Client: How does a binder grip a helical surface where oily leucines and phenylalanines lie among charged arginines and glutamates? That is the problem posed by this bacterial ArsR family transcriptional regulator.

Target: MHRPDEITRICRALAVETRMRILGHLRGGALCVGALAARLNVTQSAVSQHLRILRDAGLVSPDRRGYFIHYRLNEKALLDCAEVFRRKLLGFAKSAHNDATEKGGEKPCARRKASARSRRI

Starting minibinder: NSAGIKLSEDDDILIDAVLKYYGRKNILEALFMTEEDDEHDFRVAVLGRINLLLVFGGMEKEFREALRKAGQSEEKIDKIINAQLSAYNSAQ

Modelled complex:
């Protein structure tokens, strides 16, 4: 179960292509800052800042391995959040069709109801 | 923070298509969002959720259809969707 502030941090982290590329490189196993910087062709400082944002969002975690801290992907957190969103969003699409059908066709699939003026976007 | 995040023209096309296809109110409710005072902050927040759903939520078909309904050609749809997917999928 996700709190609103956790959801916001997750989704803001995913709005940046470099952070998505970091997550992609971590699919095969944990990597240190230096390895990520080399694969992304960016500075270690930039990678460290992105990793801090990802860690704060719970999307990566540190994993000590020898001299360097390695970072591991929390793919379950991403998949769980996505599934909740998917179900709610697809539920709206399904409900809209069912509502039109279940209400006997006297309420057509039109966006606006005759009496619901204050519900416009 | 979202002030340093730039949205490309293709990002904006995708955001607009998804908002129109599902409705802004439905997006806010389904994706645990509130209206942002800054439209840029709102659009960044929507993009992050689109990427989450596209890459981890299995909604590629739905978002392609949203772009189609927005009048985009199949070539443009492929460009937009594959760009978002490749950031995660091609990084190995």
């Amino acid at each position: 179960m996700h709190r609103p502030d956790e959801i916001t941090r997750i989704c803001r982290a995913l709005a940046v292509e470099t952070r998505m590329r970091i997550l992609g490189h971590l699919r095969g196993g944990a990597l240190c800052v230096g390895a990520l910087a080399a694969r992304l062709n960016v500075t270690q400082s930039a990678v460290s800042q992105h990793l801090r944002i990802l860690r704060d969002a719970g999307l990566v975690s540190p994993d000590r391995r020898g001299y360097f801290i390695h970072y591991r992907l929390n793919e379950k957190a991403l998949l769980d959040c996505a599934e909740v969103f998917r179900r709610k969003l697809l539920g709206f699409a399904k409900s809209a069709h069912n509502d039109a059908t279940e209400k006997g066709g006297e309420k057509p699939c039109a966006r606006r109801k005759a009496s619901a003026r204050s519900r416009r976007i | 923070n979202s002030a340093g995040i730039k949205l490309s023209e293709d990002d904006d096309i995708l955001i607009d298509a998804v908002l129109k296809y599902y409705g802004r109110k439905n997006i806010l409710e389904a994706l645990f969002m509130t209206e942002e005072d800054d439209e840029h902050d709102f659009r960044v927040a929507v993009l992050g959720r689109i990427n989450l759903l596209l890459v981890f939520g299995g909604m590629e078909k739905e978002f392609r259809e949203a772009l189609r309904k927005a009048g985009q050609s199949e070539e443009k749809i492929d460009k937009i969707i594959n760009a978002q997917l490749s950031a995660y999928n091609s990084a190995q």

Consultant: It must cover the oily parts without stranding charges. All structures and binding changes here are computed, and none is confirmed by measurement.

Client: With binder asparagine 1 to aspartate, tyrosine 88 to glutamine and asparagine 89 to glutamine, is the mutant stronger or weaker?

Consultant: Far weaker, by prediction. Tyr88 lies against target Leu23, Gly24 and Arg27, while Gln88 only grazes Gly24. Positions 1 and 89 lose their contacts and the binder shifts, so no single edit can be blamed.

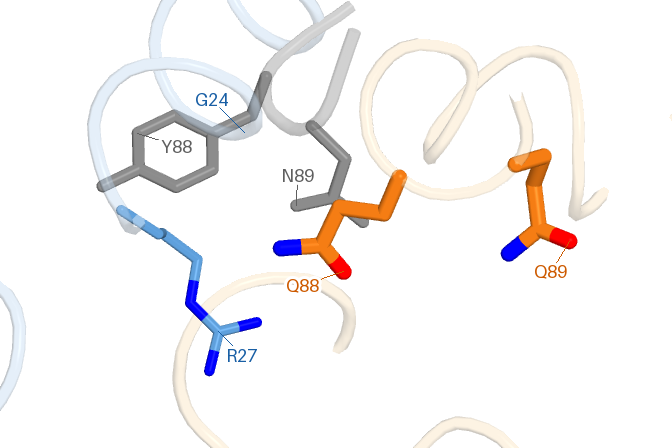
Tyrosine 88 and asparagine 89 to glutamine near target Gly24 and Arg27, poses overlaid, with old side chains gray, new ones orange and target residues blue. In every panel, a dashed line is a polar contact in that particular model; a bond that most other predictions lack is treated as absent in the text.

Client: Would ordering tyrosine 88 to tryptophan give me a better binder?

Consultant: No, a worse one is predicted. The larger ring reaches target Met20 and Leu73, but Tyr88's hydrogen bonds go, as do those from binder residues 89 and 91 to target Arg27.

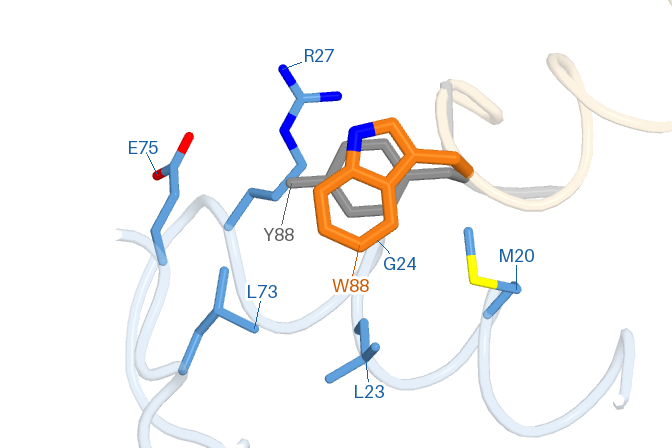
Tyrosine 88 to tryptophan, with target Met20, Leu23, Arg27 and Leu73.

Client: Should I prioritize lysine 25 to methionine?

Consultant: No particular reason; predicted binding is about unchanged. Neither side chain on this second helix keeps hold of the target.

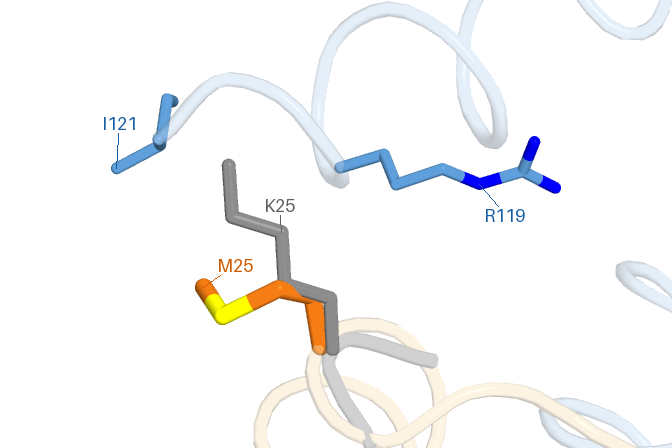
Lysine 25 to methionine, with target Arg119 and Ile121.

Client: Does leucine 47 to proline destabilize the association?

Consultant: Yes, greatly, in the prediction. Leu47 only brushes target Ala15, but proline probably distorts the third helix. The binder moves, and its Asn51 loses a hydrogen bond to target Leu14's backbone.

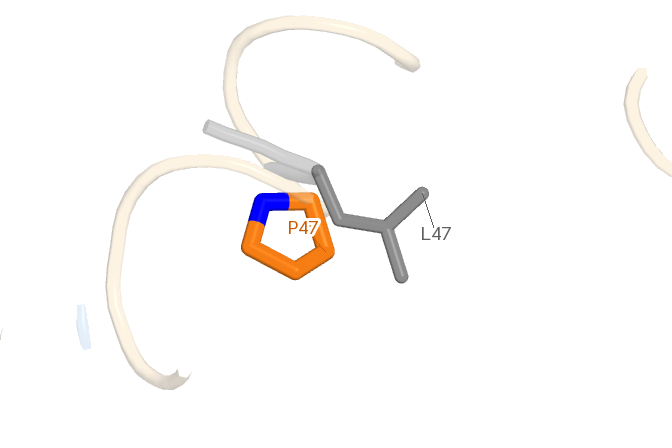
Leucine 47 to proline, poses overlaid.

Client: Is isoleucine 5 to tryptophan stronger or weaker than the incumbent?

Consultant: Much weaker, as modelled. Ile5, in a loop, rests on target Val16. Tryptophan, perhaps too bulky, finds no lasting contact, and the pose changes.

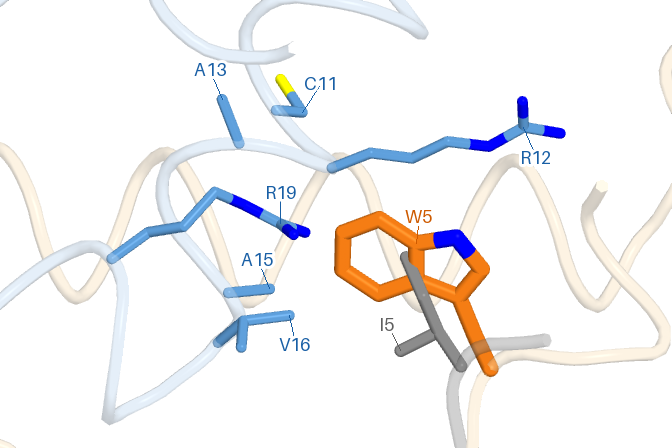
Isoleucine 5 to tryptophan near target Val16, poses overlaid.

Client: Would I get a better binder from alanine 45 to valine, valine 55 to alanine and lysine 61 to glutamate?

Consultant: Yes, by prediction, and this becomes the incumbent. Ala45 only skims target Cys11; valine covers Thr8, Cys11 and Arg12, and binder Asp41 gains a salt bridge to Arg12. Ala55 retreats from target Met20, and position 61 stays uninvolved. Valine plausibly helps, but no edit is isolated.

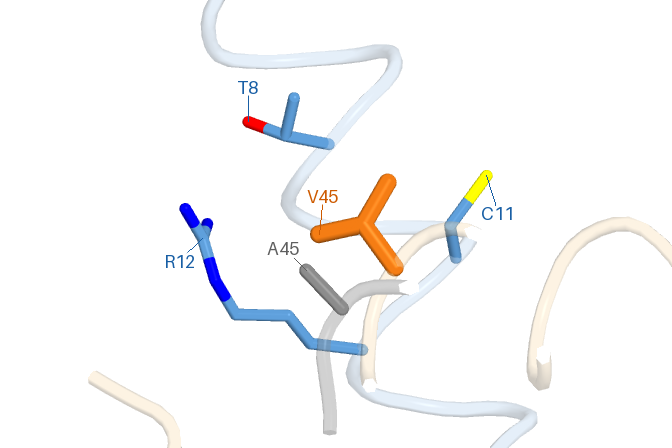
Alanine 45 to valine, with target Thr8, Cys11 and Arg12.

Client: Does alanine 87 to glutamate deserve priority?

Consultant: No, predicted binding falls. Alanine on the fifth helix lightly touches target Glu17, Met20 and Arg21. Glutamate puts a negative charge against Glu17, probably repelling it.

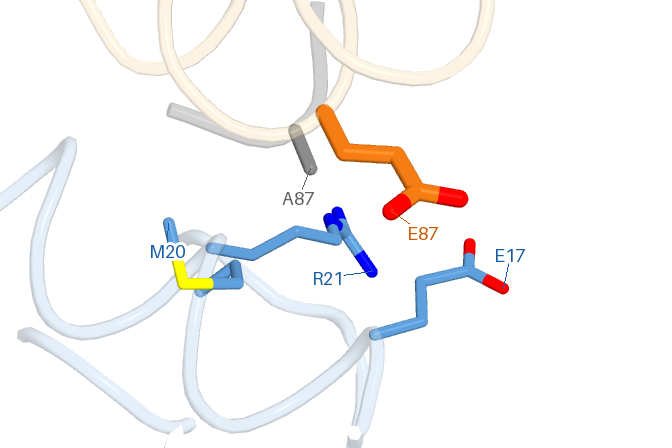
Alanine 87 to glutamate, with target Glu17, Met20 and Arg21.

Client: Do leucine 47 to aspartate, glycine 57 to aspartate and asparagine 89 to tyrosine make the complex less stable?

Consultant: Yes, far less by prediction, with no reliable pose to interpret. Beforehand, Leu47 grazes target Ala15, Gly57 grazes Ala82 and Arg86, and Asn89 hydrogen-bonds to Arg27. Any of the edits could be responsible.

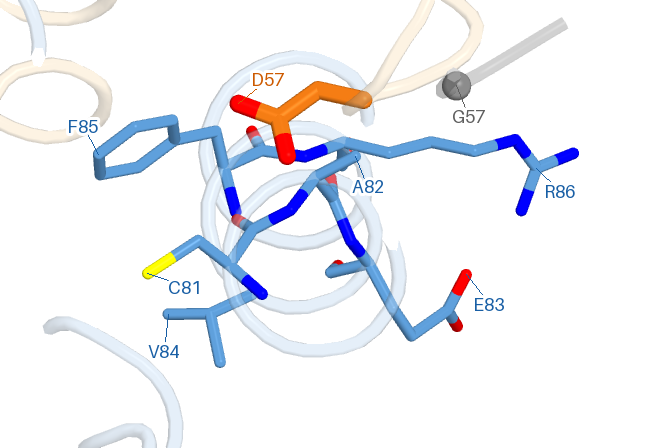
Glycine 57 to aspartate, laid onto the earlier pose near target Ala82, Glu83 and Arg86.

Client: Stronger or weaker with asparagine 1 to tyrosine, isoleucine 27 to valine and alanine 91 to leucine?

Consultant: Far weaker is the prediction. Positions 1 and 27 keep their faint contacts, and Leu91 adds target Gly24 to alanine's contact with His25. The contacts don't explain the drop.

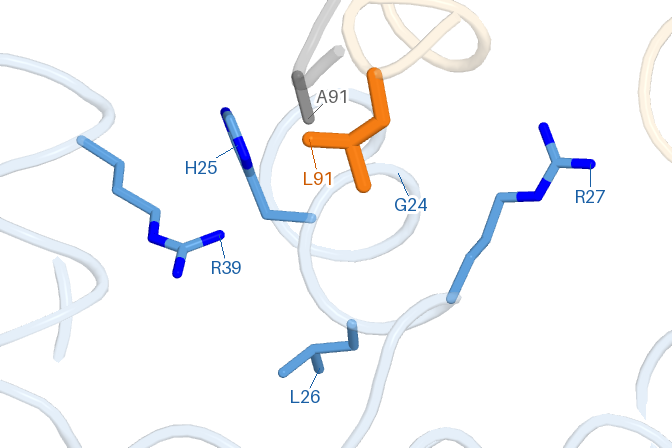
Alanine 91 to leucine, with target Gly24 and His25.

Client: Would ordering glycine 48 to alanine improve on the incumbent?

Consultant: No, it is predicted to be much worse. Glycine just meets target Cys11, Leu14 and Ala15. The added methyl presses on all three and seems to act as a wedge: the binder shifts, and its Met33 and Val45 leave target Thr8.

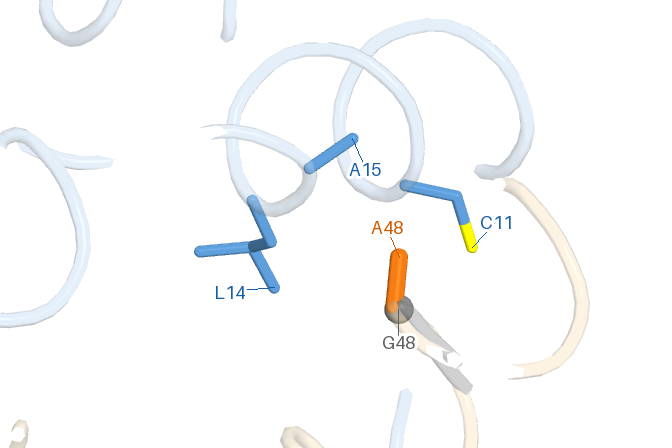
Glycine 48 to alanine against target Cys11, Leu14 and Ala15, poses overlaid.

Client: Should I prioritize glycine 57 to valine?

Consultant: No, expected binding drops. Valine sits more firmly against target Ala82 and Arg86, but binder Phe56 loses target Leu79, suggesting that the bulk disturbs its neighbor.

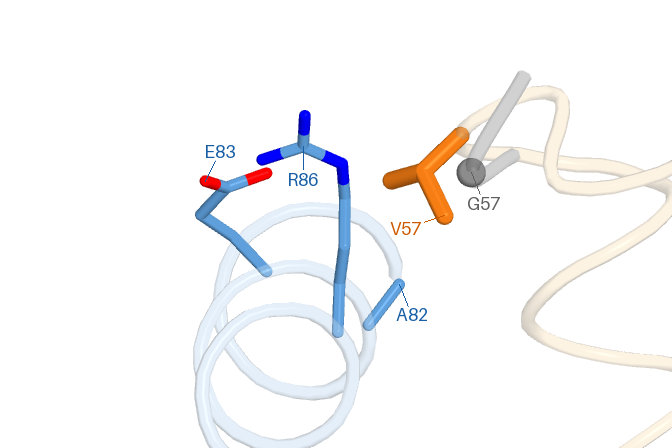
Glycine 57 to valine, with target Ala82, Glu83 and Arg86.

Client: Does tyrosine 88 to histidine loosen the association?

Consultant: Yes, severely, as computed. Histidine keeps target Met20 but gives up Leu23, Gly24 and Arg27. Its ring is probably too small and polar for this patch.

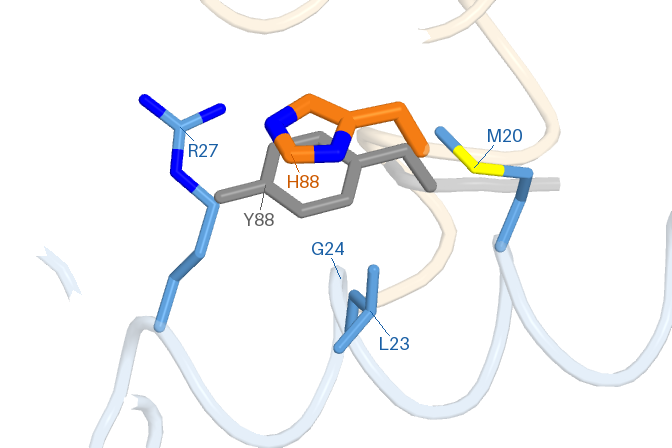
Tyrosine 88 to histidine, with target Met20, Leu23, Gly24 and Arg27.

Client: Which way does binding go with tyrosine 21 to glutamate, isoleucine 27 to asparagine and alanine 87 to glycine?

Consultant: It weakens in the model. Positions 21 and 27 lose light contacts around target Leu89 to Ala96, and Gly87 only skims Met20, Arg21 and Gly24. The pose shifts, and binder Phe32 leaves target Pro4 and Ile7. The edits' effects can't be separated.

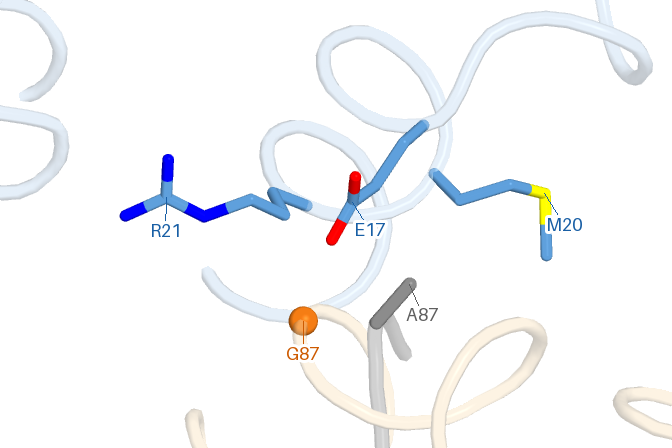
Alanine 87 to glycine, with target Glu17, Met20 and Arg21.

Client: Would leucine 53 to tyrosine be a better binder to order?

Consultant: No, a far worse one, by prediction. Tyrosine keeps leucine's contacts with target Ala82, Phe85, Arg86 and Leu89, and even adds hydrogen bonds to the target backbone. Contacts alone don't explain this; the ring may fit only under strain.

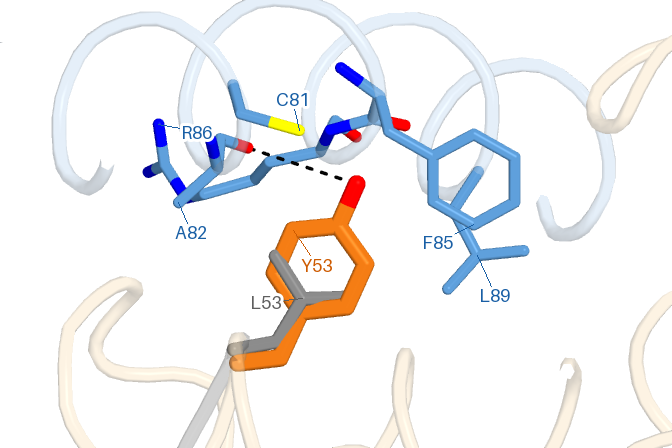
Leucine 53 to tyrosine, with target Ala82, Phe85, Arg86 and Leu89.

Client: Is alanine 87 to leucine worth prioritizing?

Consultant: Yes, predicted binding rises, making it the incumbent. Leucine turns light touches into packing against target Glu17 and Met20, although binder Tyr88 cedes Met20. It likely buries more surface without glutamate's repulsion.

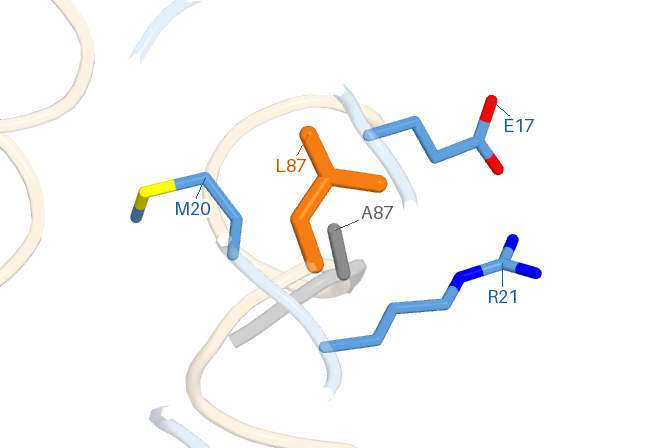
Alanine 87 to leucine, with target Glu17, Met20 and Arg21.

Client: Is the association less stable with leucine 53 to valine?

Consultant: Yes, by prediction. The shorter valine retains target Phe85 but misses Ala82, Arg86 and Leu89. Given the tyrosine result, leucine's size seems well matched.

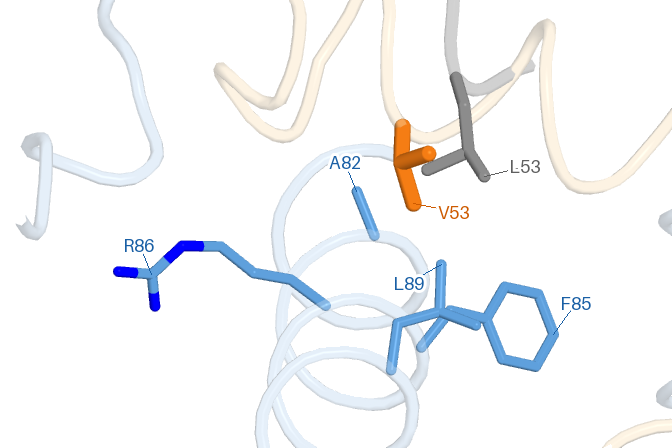
Leucine 53 to valine, with target Ala82, Phe85, Arg86 and Leu89.

Client: Is arginine 49 to methionine stronger or weaker?

Consultant: Stronger, as modelled, so it takes over as incumbent. Both side chains lie on target Phe85 and Leu89, but methionine presumably avoids burying a charge there. Binder Ile27 and Leu31 also settle onto target Phe92 and Phe85, respectively.

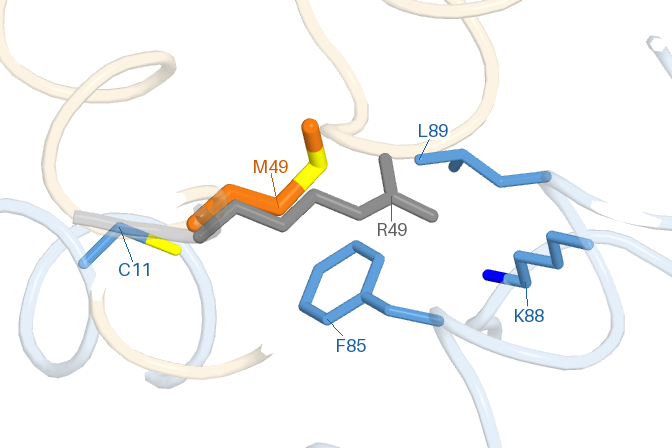
Arginine 49 to methionine, with target Phe85, Lys88 and Leu89.

Client: Would ordering tyrosine 21 to histidine gain me anything?

Consultant: No, the prediction is an equivalent binder. The first helix loses its contact with target His97, which apparently contributes little.

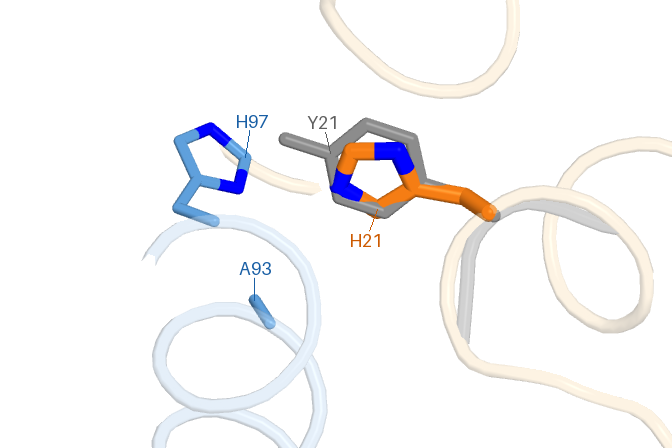
Tyrosine 21 to histidine, with target Ala93 and His97.

Client: Should I prioritize tyrosine 88 to phenylalanine?

Consultant: Not especially; predicted binding is about the same, and the incumbent stays. Phenylalanine still covers target Leu23, Gly24 and Arg27 and adds Met20, though the backbone hydrogen bond to Arg27 goes. The six-membered ring seems to matter more than the hydroxyl.

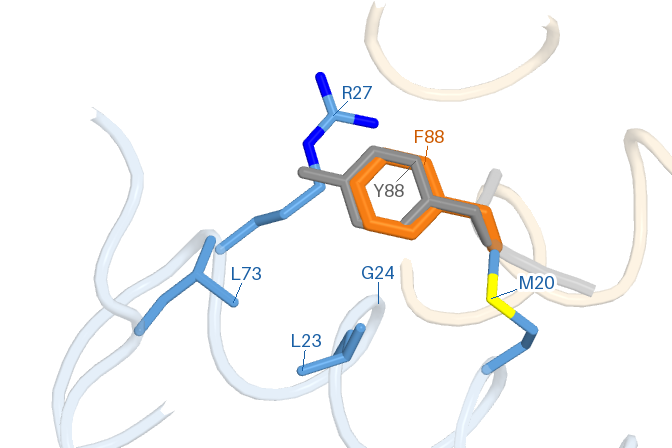
Tyrosine 88 to phenylalanine, with target Met20, Leu23, Gly24 and Arg27.

Client: Which design comes out best?

Consultant: The one carrying Val45, Met49, Ala55, Glu61 and Leu87. It is predicted to bind far better than the start, with a confidently modelled interface.

Final binder: NSAGIKLSEDDDILIDAVLKYYGRKNILEALFMTEEDDEHDFRVVVLGMINLLLAFGGMEEEFREALRKAGQSEEKIDKIINAQLSLYNSAQ

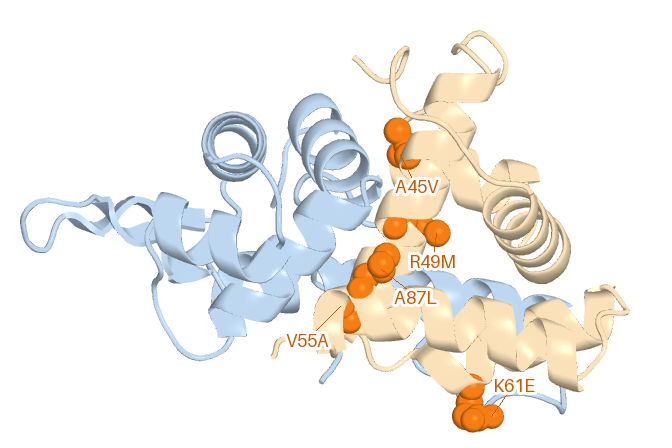
The final complex, with the target pale blue, the binder pale orange and side chains changed from the start as orange spheres.

Client: What does this target want from a binder?

Consultant: The predictions favor closely fitted nonpolar side chains along the binder's third helix. Met49, Leu52, Leu53 and Phe56 cover the target surface from Leu78 to Leu89, with the binder's second helix meeting Phe85 to Phe92. Val45 sits by target Thr8 and Cys11, though its benefit is never isolated. Binder Asp41 pairs with target Arg12, and Asn51 bonds to Leu14's backbone.

On the fifth helix, they favor leucine at 87 against target Met20, and tyrosine or phenylalanine at 88 against Leu23 to Arg27. They also favor keeping isoleucine at 5 and glycine at 48 and 57.

They disfavor proline at 47, positive charge at 49, negative charge facing target Glu17, tyrosine or valine at 53, and tryptophan or histidine at 88. Added contacts seem to help only where the side chain fits.